# A minibinder at the strand edge of a Vibrio pentapeptide repeat protein

The binder covered an exposed strand near the N-terminus of a pentapeptide repeat-containing protein from Vibrio, along with nearby loops rich in acidic side chains. Structures here were modelled, so every effect on binding is a prediction and none is a measurement.

Target sequence: MTDLKNNEQYFDVSFEKIATPEQQYTDVEFEDCQFSDCDFSSVKFHRCKFTNCTFERCNLSLVDFANSKLFELKFQDSKLVGVDWTKATWPVYHSDFELSFKRCILNDSSFFGLTLNELVFDECKLHDVDFREGNFARSTMTYSDFSHSLVSA

Starting binder, 90 residues: GPPLDIVAYPRATDADELKGHLRDLIRRVREEAEDLSEDDLAYMESLLEQAEAAGDDLAGVVEVYRALLKFLKSRFGVKNIGLQVPRPPN

This is the structural model for those sequences.
């Protein structure tokens, strides 16, 4: 149970210690999955769907979610440096993305122009993150460091 | 009783293959679980019947298999079970 395949659906799968930096995965669906101790740095998840997944102790720096849909994701103790969240698909009629980040590093990432209500950042580093032109109503940011992040006036 | 310790992440490419995995997982639960009730056995038998009724419909058998996963996680605390299938054709 170690290799991710294109054009596959994974239900309730635990992926542990997968190390595929710079790999590309296309048309993959993950539902109720857990990712632990994985290195997905610079991975391209193109046209993928993640629902109710947890990433713990993962390196997701420079990950590319182009045309992917993201729902109910928990990131814990993970590195998410330089992620451009604007490349994902965010359906405007949907109201339950439920994204949370605990003890993560999101430095140099972008949420520019996105409407993502009720985001959770707890114990995170958010240096040089772009939140301009977006709507993040009822989001919480606790014990987090926002040095040099950009916000709308 | 003690936690049921089953590890299973099968991959199936068609309905018959997945039905086989369904039967095998149920067999393992019947052999290894210590506190099976009559209701537990009846429920698992109903899932076998539902899978057979789905015929060659892989997606239909997937839904039955997922119901079994949910049941085993809830009833017996099994943690290391899941499923892999190809995405449906366009």

The binder's strand paired with this edge: its L83, V85 and loop residue R87 made backbone hydrogen bonds to target F11, Q9 and N7, respectively. Its third helix lay over target F11 and D12. Each round mutated the best binder so far, called the incumbent, and was compared with it.

## The surface around target D12 and V13

Round 1 combined Y9E, S46A and Q84R. In the binder, loop residue Y9 had rested on target V13, strand residue Q84 had lain against target Y10, and S46 in helix 2 had made no lasting contact. Predicted binding was stronger, and all three mutations entered the incumbent. E9 stayed against V13 and added a hydrogen bond to the target's S14 backbone, while R84 remained on Y10. The new bond may have helped, but the mutations' shares could not be separated.

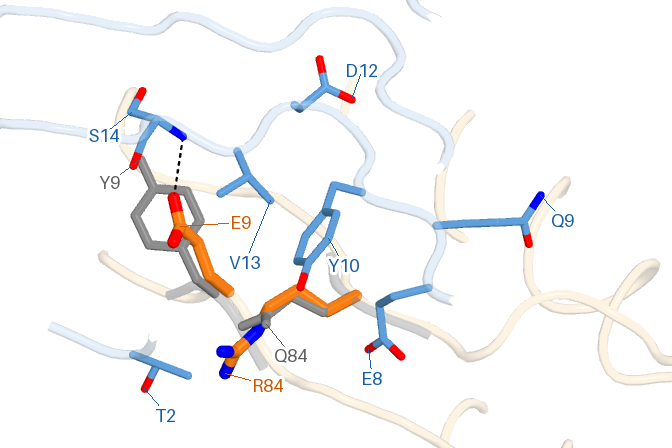
Q84R and Y9E near target Y10, V13 and S14, with old side chains gray, new ones orange and target residues blue. Dashes in these pictures mark polar contacts in a single prediction; only those that persist from model to model count as bonds in the text.

Round 2 tried K73I in helix 3, where the lysine had leaned on target D12 and formed a salt bridge with it. Computed binding went down. I73 still touched D12 but could not pair with its charge. Binder K70 picked up bridges to target D12 and D32, apparently too little compensation, as binder E9 and V62 also lost their contacts.

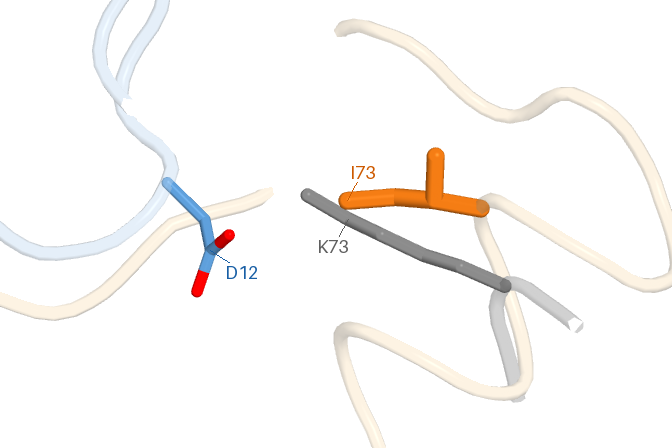
K73I beside target D12.

Round 3 brought together E9V, R11F and L69I. E9 had contacted target V13 and S14, R11 had bridged to target E8 near the like-charged K5, and L69 had rested on target D12. Predicted binding was reduced. V9 only grazed target T2 and V13, F11 of the binder touched E8 without a charge pair, and I69 stayed on D12. Binder K73 also lost its D12 bridge, so several lost polar contacts could have contributed.

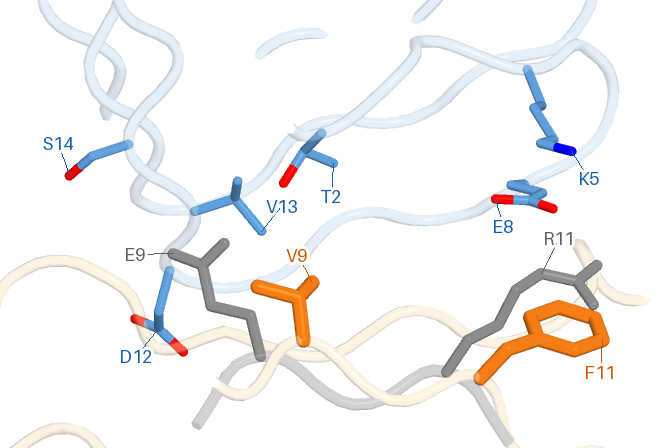
E9V and R11F near target K5, E8, V13 and S14.

Round 4 isolated E9V, replacing the glutamate that lay against target V13 and bonded to the S14 backbone. This was predicted to weaken binding. Valine again only brushed T2 and V13, suggesting that the site favored a longer side chain able to accept a hydrogen bond.

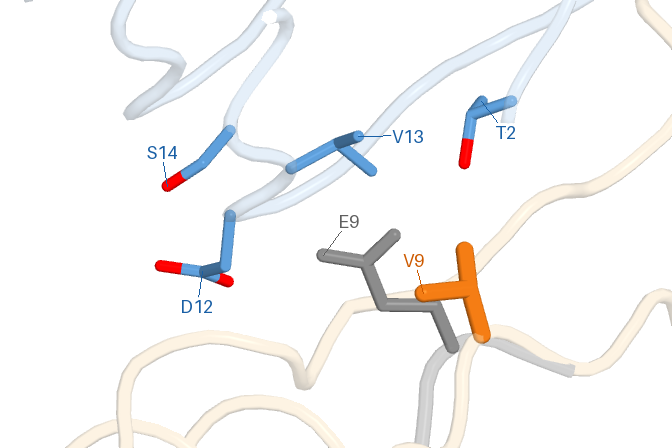
E9V near target T2, V13 and S14.

## Helix 3 over target F11

Round 5 made R66W, K73M and L83D. R66 and L83 had both pressed against target F11, while R66 and K73 had bridged to target E31 and D12, respectively. Predicted binding was far weaker, and the binder could not be placed reliably. Removing positive charges and putting a carboxylate beside an aromatic ring were both plausible causes.

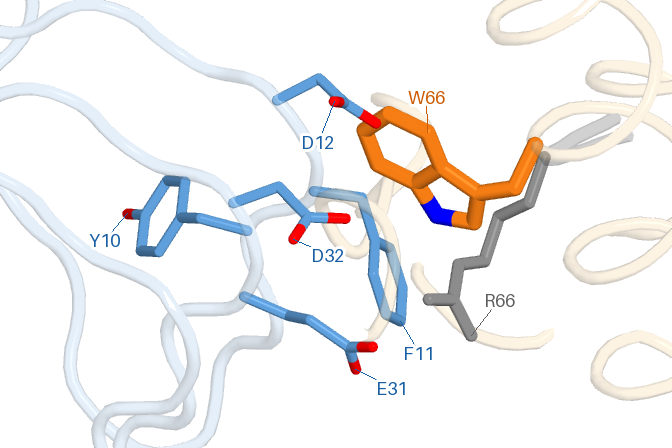
R66W overlaid on the earlier design's pose, near target F11, E31 and D32.

Round 6 tried R66N, K73R and I81R, changing the binder's partners for target F11, E31 and D12, plus a loop isoleucine that had skimmed D12. Computed binding dropped sharply, leaving no dependable arrangement to inspect. Asparagine lacks arginine's reach and charge, but either new arginine might also have fitted poorly.

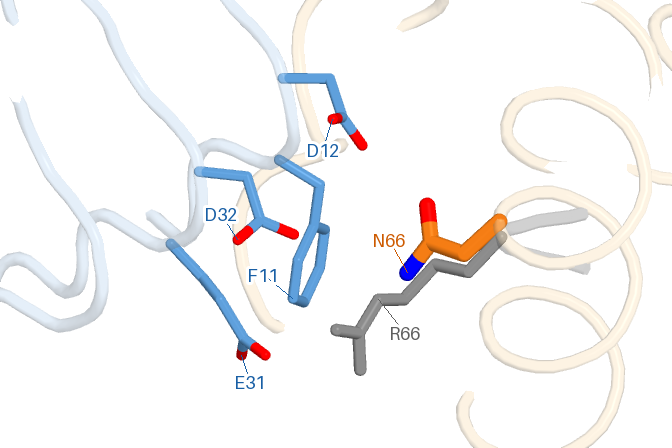
R66N overlaid on the earlier design's pose, near target F11, E31 and D32.

## The binder's strand and neighboring loops

Round 7 introduced P88M in the binder's tail, where proline had only brushed target Q9. Predicted binding improved, and M88 joined the incumbent. Methionine hardly touched Q9 either, but binder R84 gained a salt bridge to target D3 and contact with V13. The benefit was probably indirect, perhaps through a change in how the neighboring strand sat.

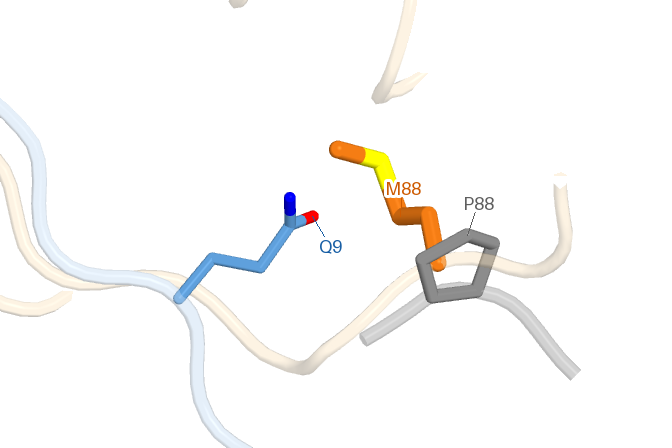
P88M beside target Q9.

Round 8 tested R84H. The arginine had lain across target Y10 and V13 and engaged D3 through both its charge and a hydrogen bond to the backbone. Predicted binding was much weaker. Histidine kept Y10 and hydrogen-bonded to target E8, but let go of D3 and V13. A shorter, mostly neutral side chain apparently could not span the same site.

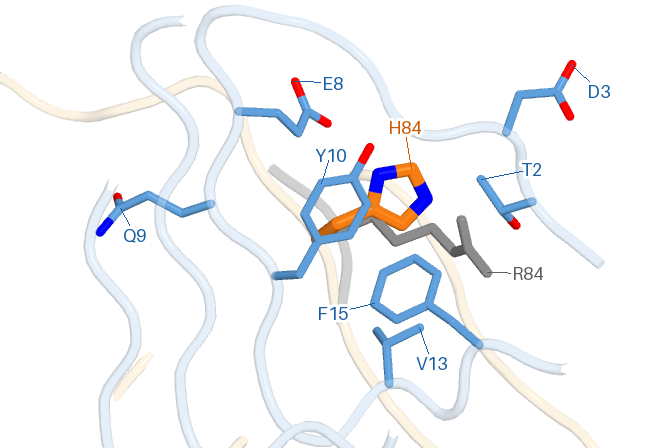
R84H among target D3, E8, Y10 and V13.

Round 9 combined R11I, P86T and M88Q. R11 had touched target K5 and bridged to E8, P86 had skimmed target N7, E8 and Q9, and M88 had grazed Q9. Computed binding fell steeply. I11 and Q88 had no persistent contacts, and T86 stayed marginal. Binder R84 picked up a bridge to E8 but left V13, and binder E9 lost its S14 bond, suggesting a disturbance beyond the mutated sites.

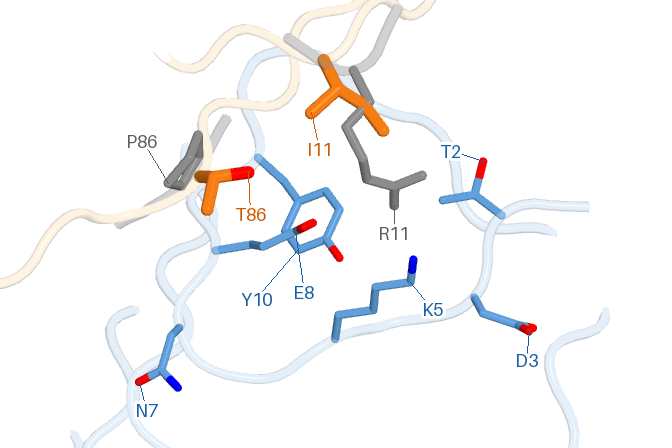
R11I and P86T near target K5, N7 and E8.

Round 10 made R11D, R84Y and R87V. These arginines had formed salt bridges with the target: R11 with E8, R84 with D3, and R87 with D27 and E29. The combination was predicted to weaken binding greatly, and the complex had no trustworthy placement. Stripping so much positive charge from an acidic interface was a likely reason.

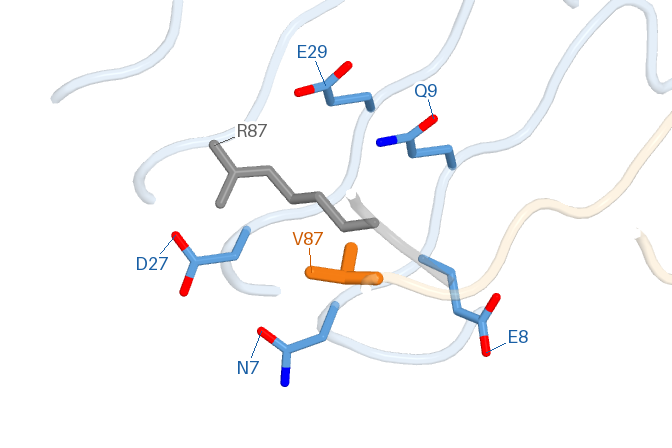
R87V near target N7, D27 and E29.

Round 11 tried V62F, R66K and R87E. V62 and R66 had touched target F11, R66 now bridged to target E31 and D32, and R87 bridged to D27 and E29. Predicted binding was greatly reduced, with the binder's position uncertain. Glutamate at 87 would be expected to repel its acidic neighbors, though crowding by F62 could also have mattered.

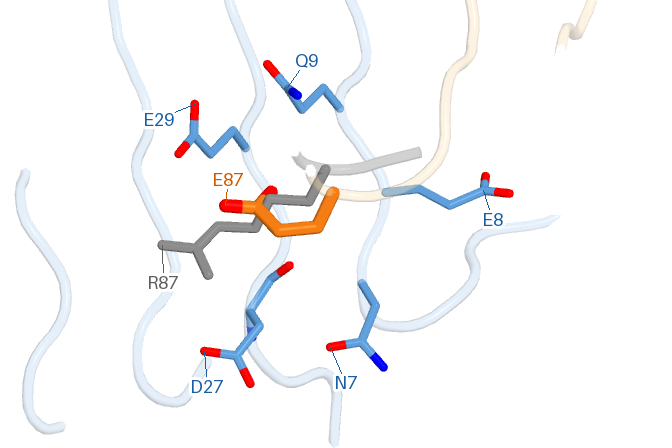
R87E near target N7, D27 and E29.

Round 12 applied E9Q, R87A and M88P. E9 had contacted target V13 and S14, R87 had engaged target N7, E8, D27 and E29, and M88 had brushed Q9. Computed binding went down markedly. The new glutamine kept V13 without the S14 bond, and P88 settled against target Q9. A87 retained the N7 backbone bond but lost the acidic partners, while binder R84 lost its D3 bridge and V13 contact. Strand pairing alone seemed insufficient.

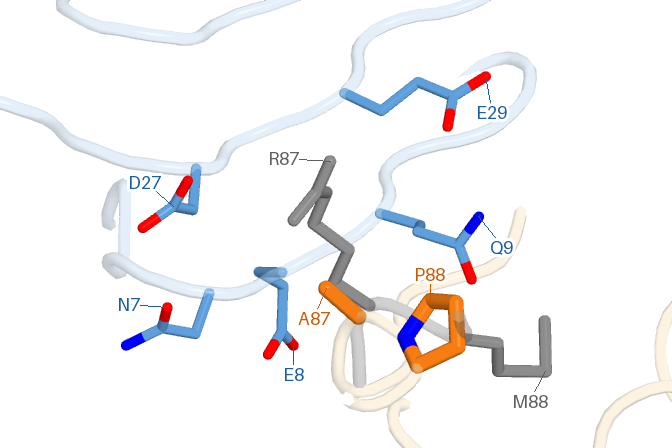
R87A and M88P near target N7, Q9, D27 and E29.

Round 13 combined R11K, P86S and M88T, at sites that had respectively bridged to target E8, skimmed N7 through Q9, and grazed Q9. Predicted binding was far weaker. K11 preserved the E8 bridge and S86 added a hydrogen bond to E8, while T88 made no lasting contact. The cost may have arisen elsewhere: binder R84 lost its D3 bridge and V13 contact, and binder E9 its S14 bond.

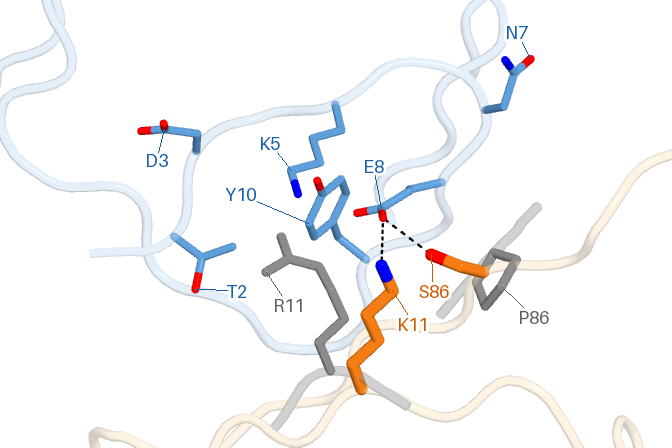
R11K and P86S near target K5, N7 and E8.

## Along the paired strands

Round 14 made R11F, R84E and V85I. The arginines had bridged to target E8 and D3, and V85 had paired with and rested against target Q9. Computed binding dropped substantially, and no reliable complex emerged. Placing a negative charge near D3 was a plausible cause, though it was not tested alone.

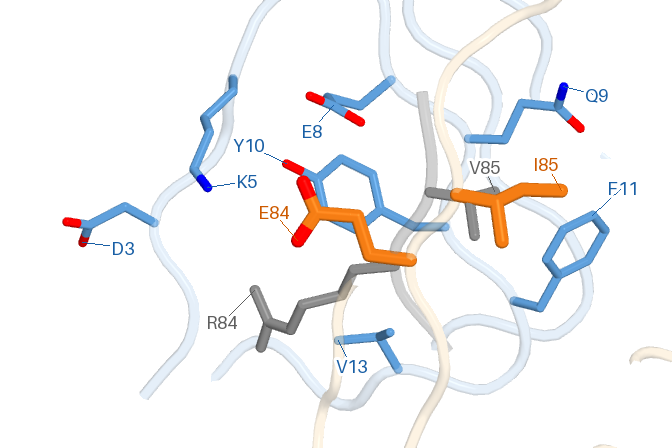
R84E and V85I near target D3, Q9 and Y10.

Round 15 tested L83A, at a leucine that had met target F11 through both backbone and side chain. This was predicted to weaken binding severely. Alanine kept the backbone bond and some contact, and binder Y65 and L69 now touched F11, but binder R84 lost its D3 bridge. Leucine's bulk may have held the strand in position, although the contacts only partly explained so large a loss.

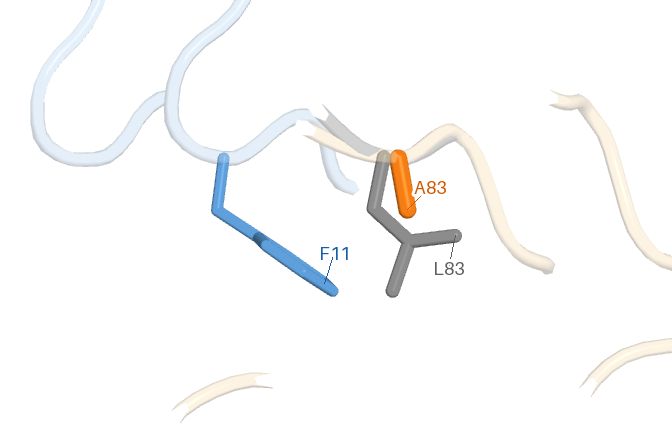
L83A beside target F11.

Round 16 tried R66F, K73R and G82M. R66 had contacted target F11, E31 and D32, K73 had bridged to D12, and G82 had lightly touched target F11 through V13. Predicted binding was much reduced, and the binder's placement was unresolved. Losing R66's charge or adding bulk at the glycine could each have been responsible.

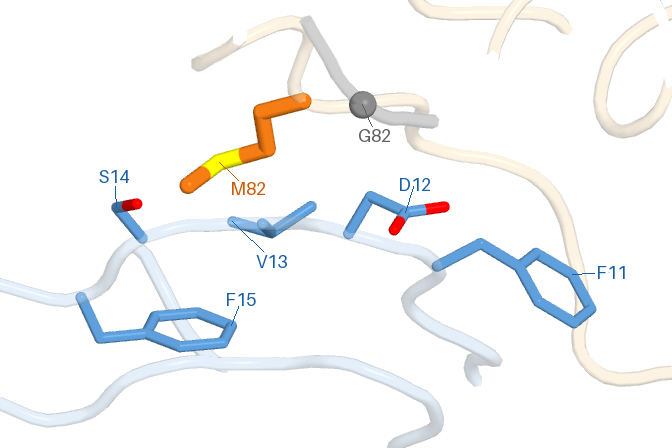
G82M overlaid on the earlier design's pose, near target F11, D12 and V13.

Round 17 made R84Y alone, replacing the arginine that spanned target D3, Y10 and V13. Computed binding went far down, without a credible bound arrangement. Together with the histidine result, this suggested that a ring was a poor substitute for a long, flexible, positive side chain.

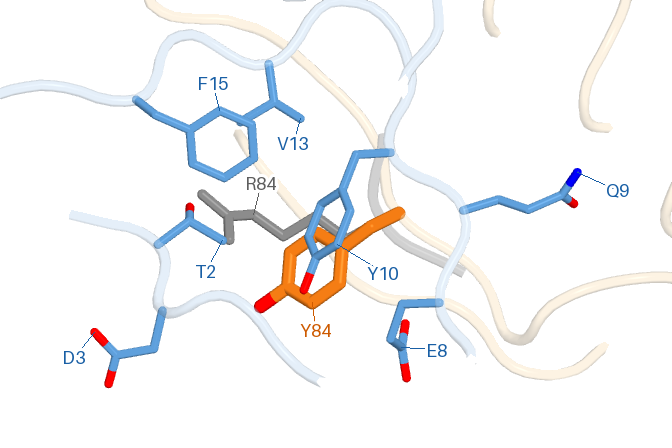
R84Y among target D3, Y10 and V13.

Round 18 tested V85A, where valine had hydrogen-bonded to target Q9 through its backbone and also leaned against it. Predicted binding was considerably weaker. Alanine kept the bond but lost the packing. Binder P86 gained a backbone bond to Q9, while L69 left target D12 and R84 lost its D3 bridge. Valine's branched shape and preference for strands probably helped align the interface.

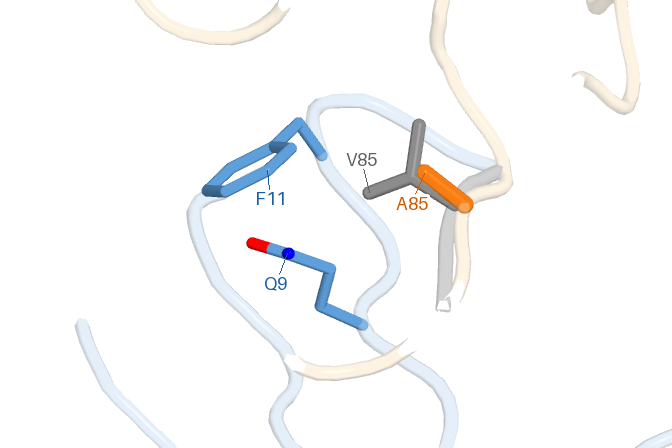
V85A near target Q9 and F11.

## The whole interface

The best design was the incumbent from round 7, carrying Y9E, S46A, Q84R and P88M. Its predicted binding was far stronger than that of the starting binder, and its interface was modelled with confidence.

Final binder: GPPLDIVAEPRATDADELKGHLRDLIRRVREEAEDLSEDDLAYMEALLEQAEAAGDDLAGVVEVYRALLKFLKSRFGVKNIGLRVPRMPN

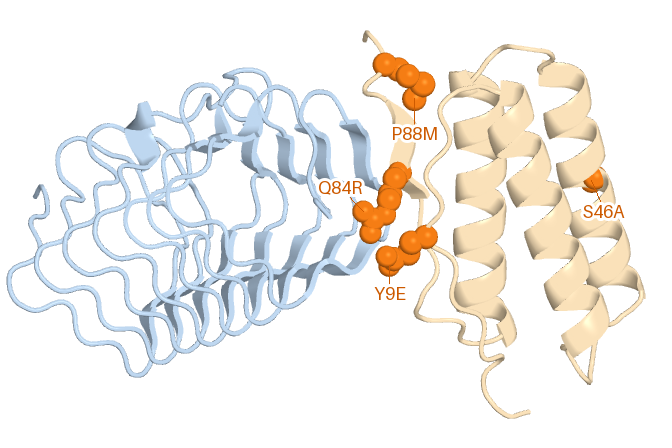
The final complex, with the target pale blue, the binder pale orange and side chains that differ from the start as orange spheres.

The predictions favored a strand paired with target N7, Q9 and F11, supported by leucine at binder position 83 and valine at 85. Around it, single mutations supported arginine at 84 for target D3, Y10 and V13, lysine at 73 for D12, and glutamate at 9 for the S14 backbone. Methionine at 88 was preferred to proline, apparently indirectly.

Binder R11, R66 and R87 met the target's remaining acidic partners, while V62 and L69 rested on target F11 and D12. These positions were changed only in combinations, so the case for keeping each was less direct. Overall, the predictions favored long positive side chains around a well-packed strand, and argued against alanine at 83 or 85, rings at 84, and neutral or acidic replacements for the residues that reached the target's carboxylates.